# Shaping an antibody against a Death on curing protein-like protein

Let's begin with an asparagine, sitting in a loop where both chains of our starting antibody reach it. It belongs to our target, a bacterial Death on curing protein-like protein. Every structure and binding effect here is computed, not measured.

The target: MNEPTWLTEQMVLAIHEDLISQYGGLSGVRDSPLLAASLARPQHRFSYQSEVSLWELAAAYCFALCKNHPFVDGNKRTAFMAMYIFLGLNGYGFNAPEPEIVLVMEGLASGEIDENALHVWLEKYADKLL

The starting antibody Fv: VH: QVQLVQSGAEVKKPGASVKVSCKASGYIFLTYAIHWVRQAPGQGLEWMGYILPLYNVASYHQNFKDRVTMTRDTSISTAYMELSRLRSDDTAVYYCARGRGFFTTQTSLSIWGQGTTVTVSS VL: DIVMSQSPSSLSASVGDRVTITCKSSQSLLKKKNGNNALAWYQQKPGKSPKLLIYWASYRASGVPDRFSGSGSGTDFTLTISSLQPEDFATYYCQQGYSLITFGQGTKLEIK

Backbone model:
């Protein structure tokens, strides 16, 4: 595939601040090296995997942010929004039922859902923009 | 907390234009489509089109294609709908509404503005 | 455009009644990738904006009472109010989101 448009750290920090403002919690980065590692994971997979899909890269963002907890609060919400914005930057919308989103995020946090299951779920509900 | 607040009522003469604003708050404006829907007195809902704010890309229903323009200003999280060459049958309440999914136009409309009454009379 | 037809156009009912409203589309609304139907239901009271009740044919929107339910697949859909309350007297619209957006013509629900 062609190289996608990547999220920047500035974008993800802005996403986090907006979500804290909206939903509450403590703002701020808990672990800057883990944040940087989380944002590097999809680029690393693109560099080393032949035939990586956009869904695999989006899932890598969400999985890394959710697992590594680089923020003080709001890691799950930030992980999902980063994933959605990455898809949007690359020409895809996403619209799943809210109960499924909750179950997927809880399963991702608990380890019941792995990165592969996440990208399969993304593909189910992703639609190409007009 | 999430809301869409529209500009106030307008009275116009036939042949004029009207521009309705829709200010969003409580969410990331760029990530959702904004749709425009109108309702003439005593009538049903009529979809007019949408804008995708991130791309500044709009798509219009065939019935409005020649007269409507949908725009946005990302610095103030505001969408606009302008309808030109107004006729008396354009008298309606005009709503903006946010789509439910992210970056998608194949959706339901989860958040609605309060509506803007536009009256077109001689 | 996908045409959406509602029935009935209006009905009268009493508090406590079970009410059903139907919606037919001119083509299937089933999204094969995820198995969900791109169909929504709205409630609108006089002078107010529409309120989303049901999305993906059967999912209740946040804050919507469980007496509201949606069912159906393909081209035939139903909104059910299991026990009508005084605040439920309104006009109801179905909407397809499969290809752009089309609304049904509305069903006015009046108190008997």

Numbering runs sequentially along each chain. Antibody residues are labelled heavy-chain or light-chain; the rest, like our Asn95, are the target's. Each step modifies the best design so far, the incumbent.

## 1. Heavy-chain Thr104Ser and Gln106Leu

In CDR-H3, the threonine rests against Asn95, while the glutamine grazes Asn95 and Asp127. With these replacements, predicted binding improves, and we keep both. Serine still meets Asn95, and leucine makes no lasting contact, so the contacts leave the gain unexplained.

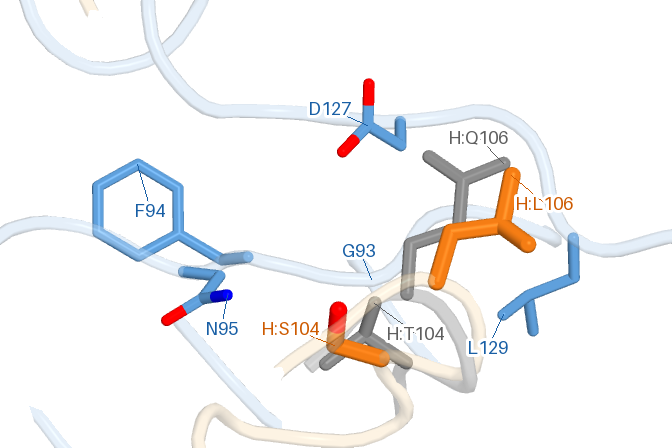
Heavy-chain Thr104Ser and Gln106Leu near Asn95 and Asp127, with old side chains gray, new ones orange and target residues blue. These views use one predicted model apiece and draw its polar contacts as dashes; some don't hold up in repeat predictions, and the text doesn't count them.

## 2. Heavy-chain Phe102Leu, light-chain Asn36Leu and Tyr55Val

The phenylalanine lies against Met81 and Tyr84, pairing backbones with Phe94. The asparagine brushes Pro97 and Tyr125; the tyrosine covers Pro97 and hydrogen-bonds to Glu98's backbone. Predicted affinity afterwards stands far below the incumbent's. No reliable pose emerges, perhaps because aromatic surface is lost.

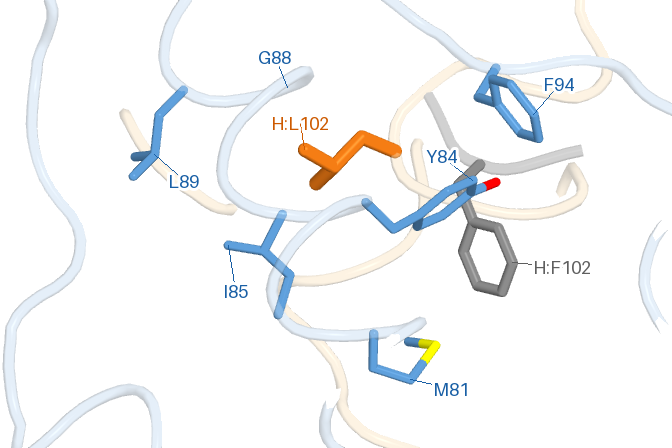
Heavy-chain Phe102Leu beside Met81, Tyr84 and Phe94.

## 3. Heavy-chain Gly101Asp, light-chain Tyr55Trp and Tyr59His

The glycine skims Phe94 and Asn95. Both tyrosines touch Pro97, the first also reaching Glu98's backbone and the second Pro99. This combination is likely a large setback. Its placement is uncertain, though aspartate or tryptophan may crowd the interface.

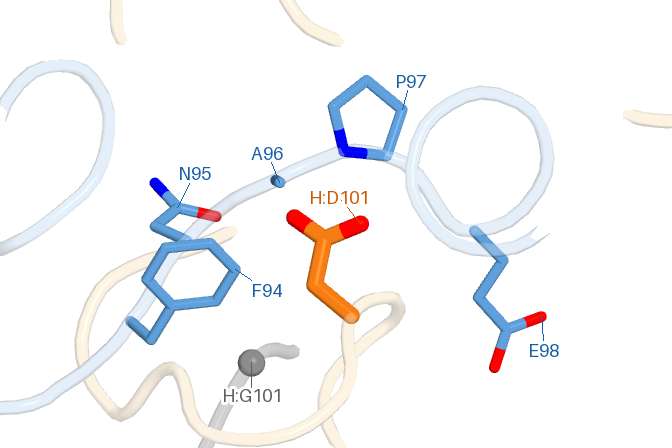
Heavy-chain Gly101Asp near Phe94 and Asn95.

## 4. Heavy-chain Tyr55Leu and Ser104Asn

This tyrosine hydrogen-bonds to Gly88's backbone and leans on Leu129; the serine meets Asn95. Applied to this binder, the pair is predicted to be detrimental to binding. Asparagine retains the Asn95 contact, but leucine only grazes Gly88 and Leu129. Losing the tyrosine's hydrogen bond and packing plausibly outweighs new CDR-H1 contacts with Leu19, Gln22 and Met81.

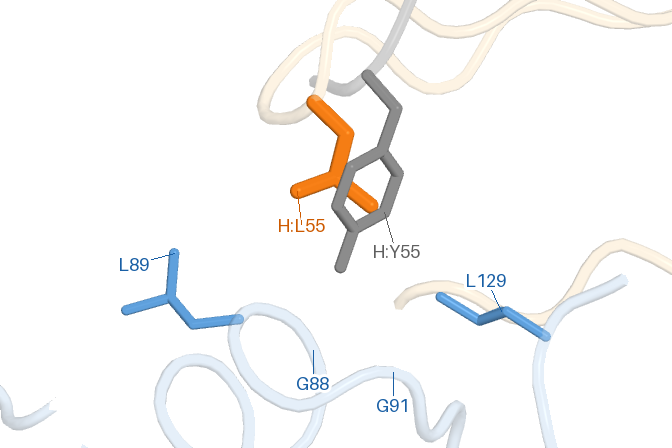
Heavy-chain Tyr55Leu beside Gly88 and Leu129.

## 5. Heavy-chain Ile28Arg, light-chain Asn34Glu

The isoleucine sits against Asp18 and Met81, the asparagine against Lys124 and Tyr125. With these charges added, predicted binding weakens sharply. We get no dependable pose; nearby opposite charges may not repay the cost of shedding water.

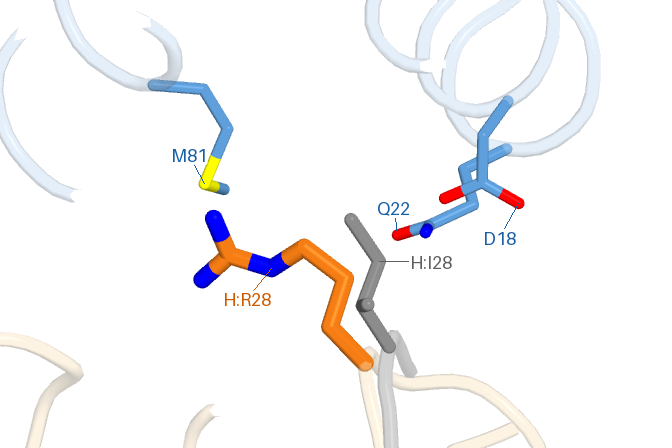
Heavy-chain Ile28Arg, overlaid on the incumbent's pose near Asp18 and Met81.

## 6. Heavy-chain Arg100Asp, light-chain Lys33Trp and Asn34Met

The arginine hydrogen-bonds to Asn95 and Ala96's backbone, the lysine to the backbones of Glu123 and Ala126. The asparagine touches Lys124 and Tyr125. Computed affinity lands far below the incumbent's. The pose is unresolved, but stripping away long hydrogen-bond donors is a plausible cause.

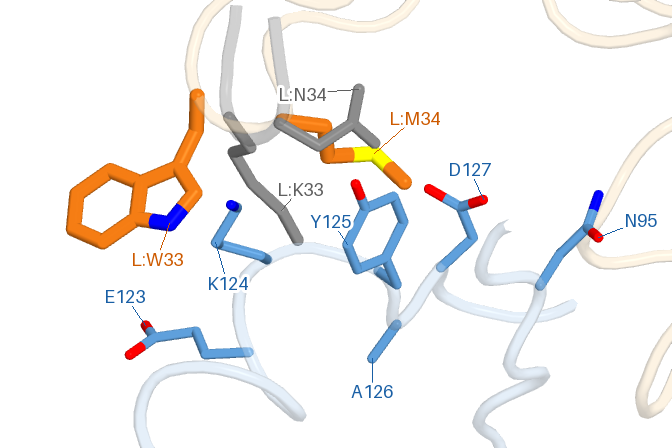
Light-chain Lys33Trp and Asn34Met, overlaid on the incumbent's pose near Glu123 through Ala126.

## 7. Heavy-chain Arg100Leu and Phe102Arg

Here the arginine holds Asn95 and Ala96, and the phenylalanine covers Met81 and Tyr84. Replacing them is likely a major setback. No convincing complex forms. Leucine's side chain cannot hydrogen-bond, and a charge probably suits the phenylalanine's greasy patch poorly.

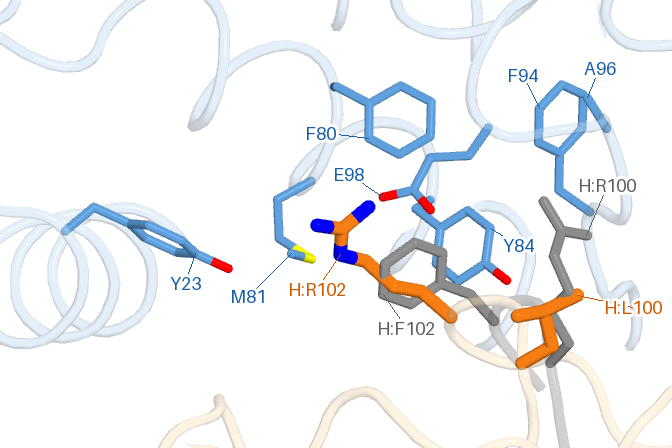
Heavy-chain Arg100Leu and Phe102Arg near Met81, Tyr84 and Ala96.

## 8. Heavy-chain Phe102Met, light-chain Asn34Trp

Again we change the ring on Met81 and Tyr84, now with the asparagine beside Lys124 and Tyr125. These replacements are predicted to be strongly detrimental. Without a trustworthy pose, we can only suspect that flexible methionine imitates a ring poorly, or that tryptophan is too bulky.

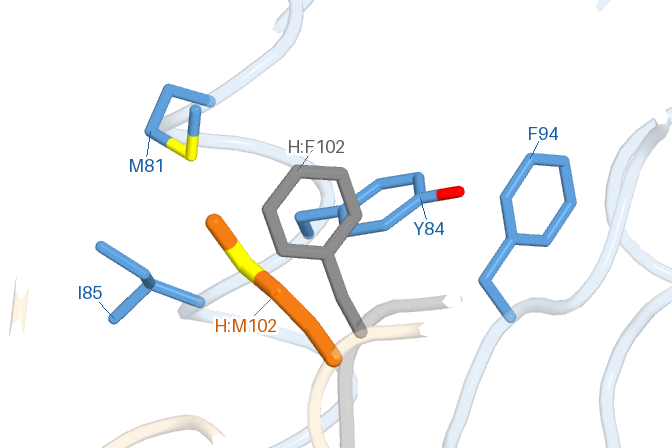
Heavy-chain Phe102Met beside Met81 and Tyr84.

## 9. Heavy-chain Tyr55His and Arg100Gln, light-chain Tyr59Arg

In order, the old residues engage Gly88 and Leu129, Asn95 and Ala96, and Pro97 and Pro99. With this trio, modelled binding weakens greatly, leaving no settled pose. Shorter side chains may miss their hydrogen bonds, and prolines generally favor an aromatic neighbor.

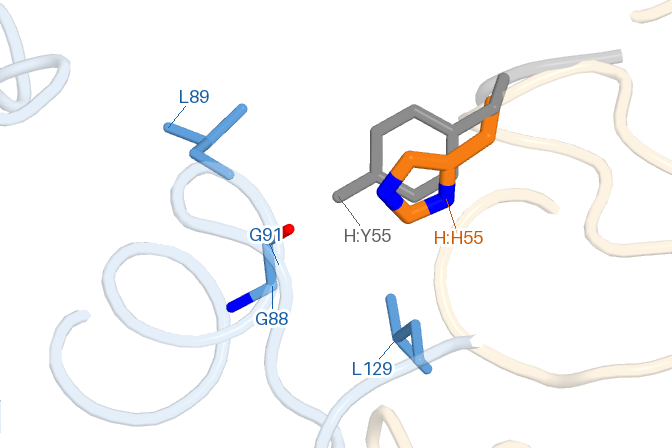
Heavy-chain Tyr55His, overlaid on the incumbent's pose near Gly88 and Leu129.

## 10. Heavy-chain Thr105Val, light-chain Asn36Leu

The threonine just brushes Leu129, and the asparagine Pro97 and Tyr125. Predicted affinity afterwards stands above the incumbent's, so both replacements stay. Leucine nestles against Pro97 and Tyr125, valine has no persistent contact, and light-chain Lys31 gains a salt bridge to Asp127. Better nonpolar packing may contribute, though neither replacement is tested alone. This leucine also appears in step 2, suggesting that the trouble there lies with its companions.

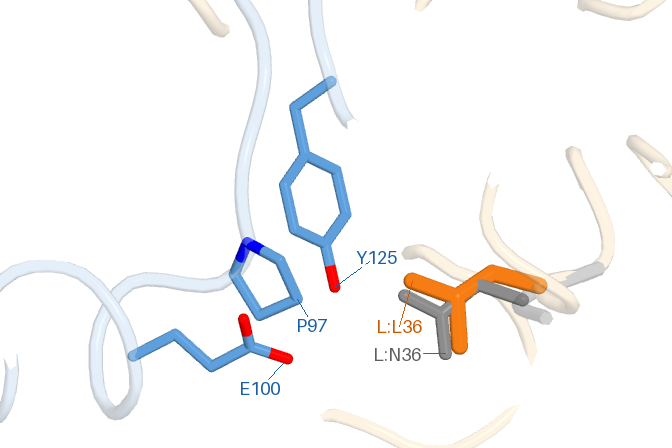
Light-chain Asn36Leu beside Pro97 and Tyr125.

## 11. Light-chain Lys33Trp, Asn34Trp and Leu36Ile

In CDR-L1, the lysine bonds to the Glu123 and Ala126 backbones, the asparagine meets Lys124 and Tyr125, and our leucine touches Pro97 and Tyr125. This set is likely a severe setback. The antibody cannot be placed reliably; adjacent tryptophans may crowd the loop while sacrificing lysine's bonds.

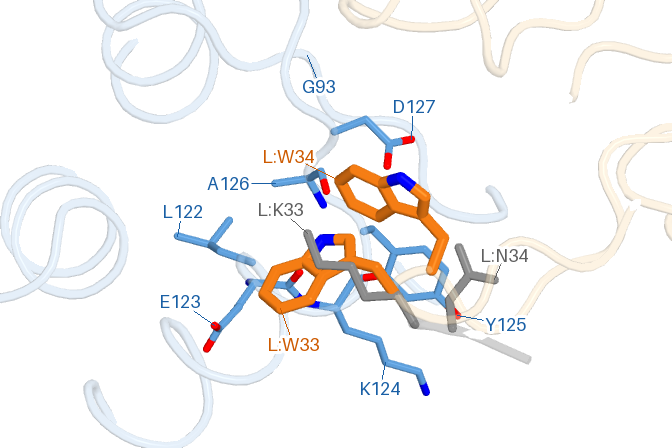
Light-chain Lys33Trp and Asn34Trp, overlaid on the incumbent's pose near Glu123 through Ala126.

## 12. Heavy-chain Tyr55His, Phe103Thr and Ser104Thr

The tyrosine engages Gly88 and Leu129, the phenylalanine covers those and Ile85, and the serine skims Gly93 through Asn95 and Leu129. The change is predicted to be highly detrimental. Histidine keeps the Gly88 bond, heavy-chain Thr103 bonds to Asn95, and heavy-chain Thr104 meets Leu129. But heavy-chain Phe102 trades its Phe94 backbone pairing for a bond to Tyr84, suggesting that the loop slips.

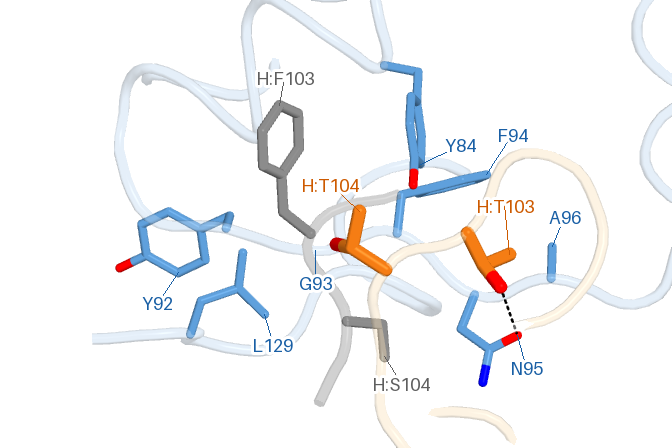
Heavy-chain Phe103Thr and Ser104Thr near Asn95 and Leu129, with the incumbent overlaid on the new pose.

## 13. Heavy-chain Phe103Lys and Ser104Val, light-chain Trp56Asn

The phenylalanine spans Ile85, Gly88 and Leu129, the serine grazes the Asn95 region, and the tryptophan lies on Asn95 and Pro97. With these replacements, predicted binding weakens steeply. No clear pose survives, perhaps because polar side chains cannot reproduce the rings' packing.

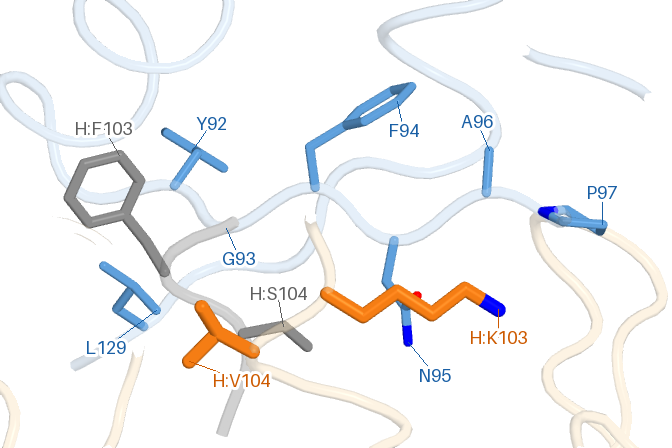
Heavy-chain Phe103Lys and Ser104Val, overlaid on the incumbent's pose near Asn95 and Leu129.

## 14. Heavy-chain Phe103Thr, light-chain Asn34Tyr

Take that same phenylalanine on Ile85, Gly88 and Leu129, plus the asparagine against Lys124 and Tyr125. Expected affinity falls far below the incumbent's. The geometry is uncertain; either the missing ring or the added bulk could be responsible.

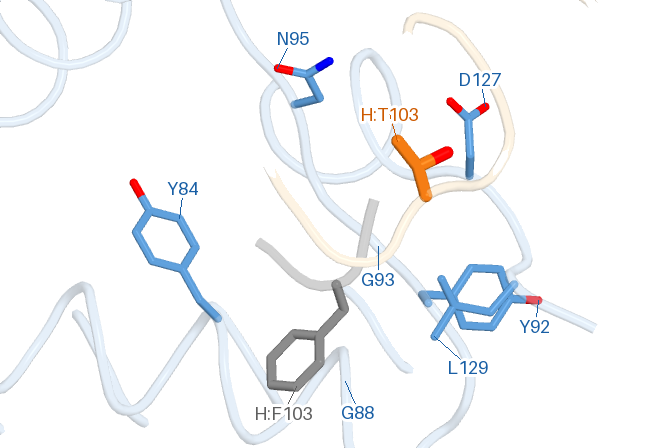
Heavy-chain Phe103Thr, overlaid on the incumbent's pose near Gly88 and Leu129.

## 15. Heavy-chain Arg100Asn, light-chain Trp56Ser

Both old residues meet Asn95, the arginine also bonding to Ala96 and the tryptophan covering Pro97. Shortening them is likely a large setback. Asparagine scarcely reaches Asn95 and serine has no stable contact, so reach appears to matter here.

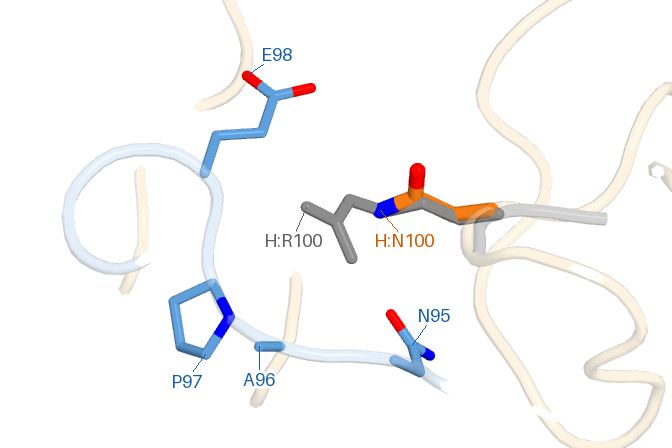
Heavy-chain Arg100Asn near Asn95 and Ala96.

## 16. Heavy-chain Tyr32Arg and Ser110Asp, light-chain Ile101Leu

These residues, in CDR-H1, CDR-H3 and CDR-L3 respectively, have no sustained contact with the target. Their replacement is predicted to be beneficial for binding, and we keep all three. The newcomers make none either, so contacts offer no explanation; an effect on loop shape is possible.

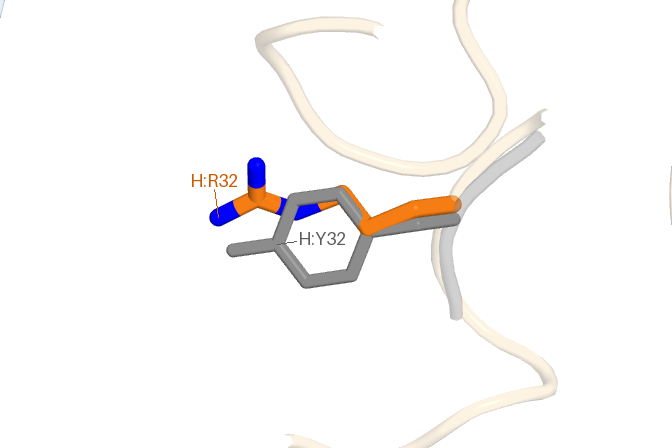
Heavy-chain Tyr32Arg, with no target residue close enough to show.

## 17. Heavy-chain Phe102Ile, Phe103Asn and Val105Tyr

Together the phenylalanines cover Met81, Tyr84, Ile85, Gly88 and Leu129; the valine has no regular partner. With these replacements, computed binding weakens drastically. Isoleucine keeps Tyr84 and the Phe94 backbone bond but loses Met81, and asparagine only skims the surface. Tyrosine's new packing against Leu129 and Leu130 apparently cannot compensate.

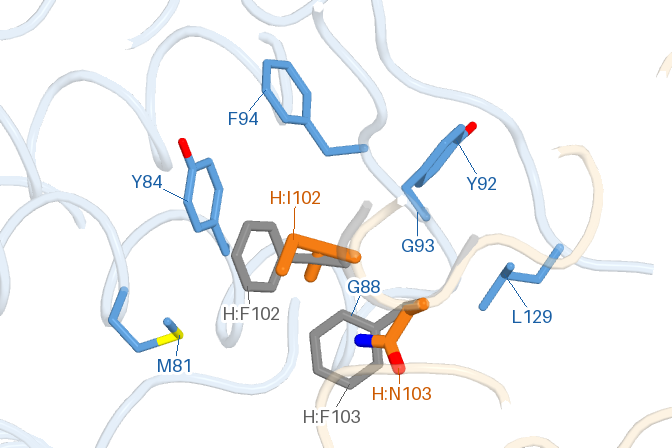
Heavy-chain Phe102Ile and Phe103Asn near Met81, Tyr84 and Gly88.

## What this target wants

Our best design comes from step 16, retains the replacements from steps 1 and 10, and is predicted to bind far better than the start.

Its sequence: VH: QVQLVQSGAEVKKPGASVKVSCKASGYIFLTRAIHWVRQAPGQGLEWMGYILPLYNVASYHQNFKDRVTMTRDTSISTAYMELSRLRSDDTAVYYCARGRGFFSVLTSLDIWGQGTTVTVSS VL: DIVMSQSPSSLSASVGDRVTITCKSSQSLLKKKNGLNALAWYQQKPGKSPKLLIYWASYRASGVPDRFSGSGSGTDFTLTISSLQPEDFATYYCQQGYSLLTFGQGTKLEIK

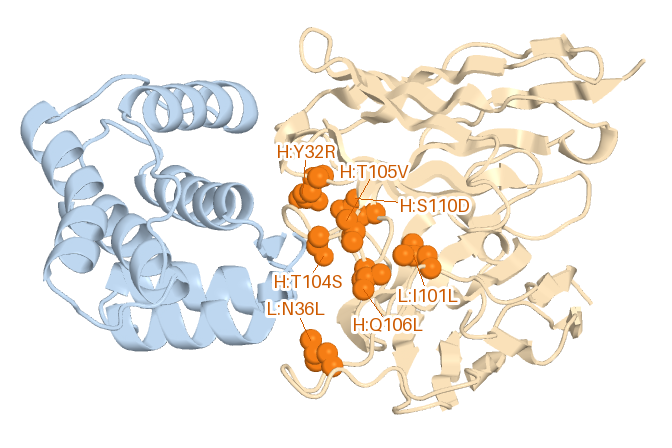
The final complex, with the target pale blue, the antibody pale orange and changed side chains as orange spheres.

So what do the predictions favor? Since replacements always come in groups, each preference is an inference. They favor phenylalanines at heavy-chain 102 and 103, covering the helix from Met81 to Gly88 while the loop pairs backbones with Phe94. They favor hydrogen-bond donors with reach: heavy-chain Arg100 for Asn95 and Ala96, heavy-chain Tyr55 for Gly88, and light-chain Lys33 for Glu123 and Ala126.

Around Pro97, they favor the rings of light-chain Tyr55, Trp56 and Tyr59, joined by nonpolar light-chain Leu36. At light-chain 34, they favor keeping the compact asparagine.

They disfavor shrinking or charging the contacting aromatics, shortening the donors, and loading CDR-L1 with large rings. Every predicted gain preserves that core and changes the residues around it.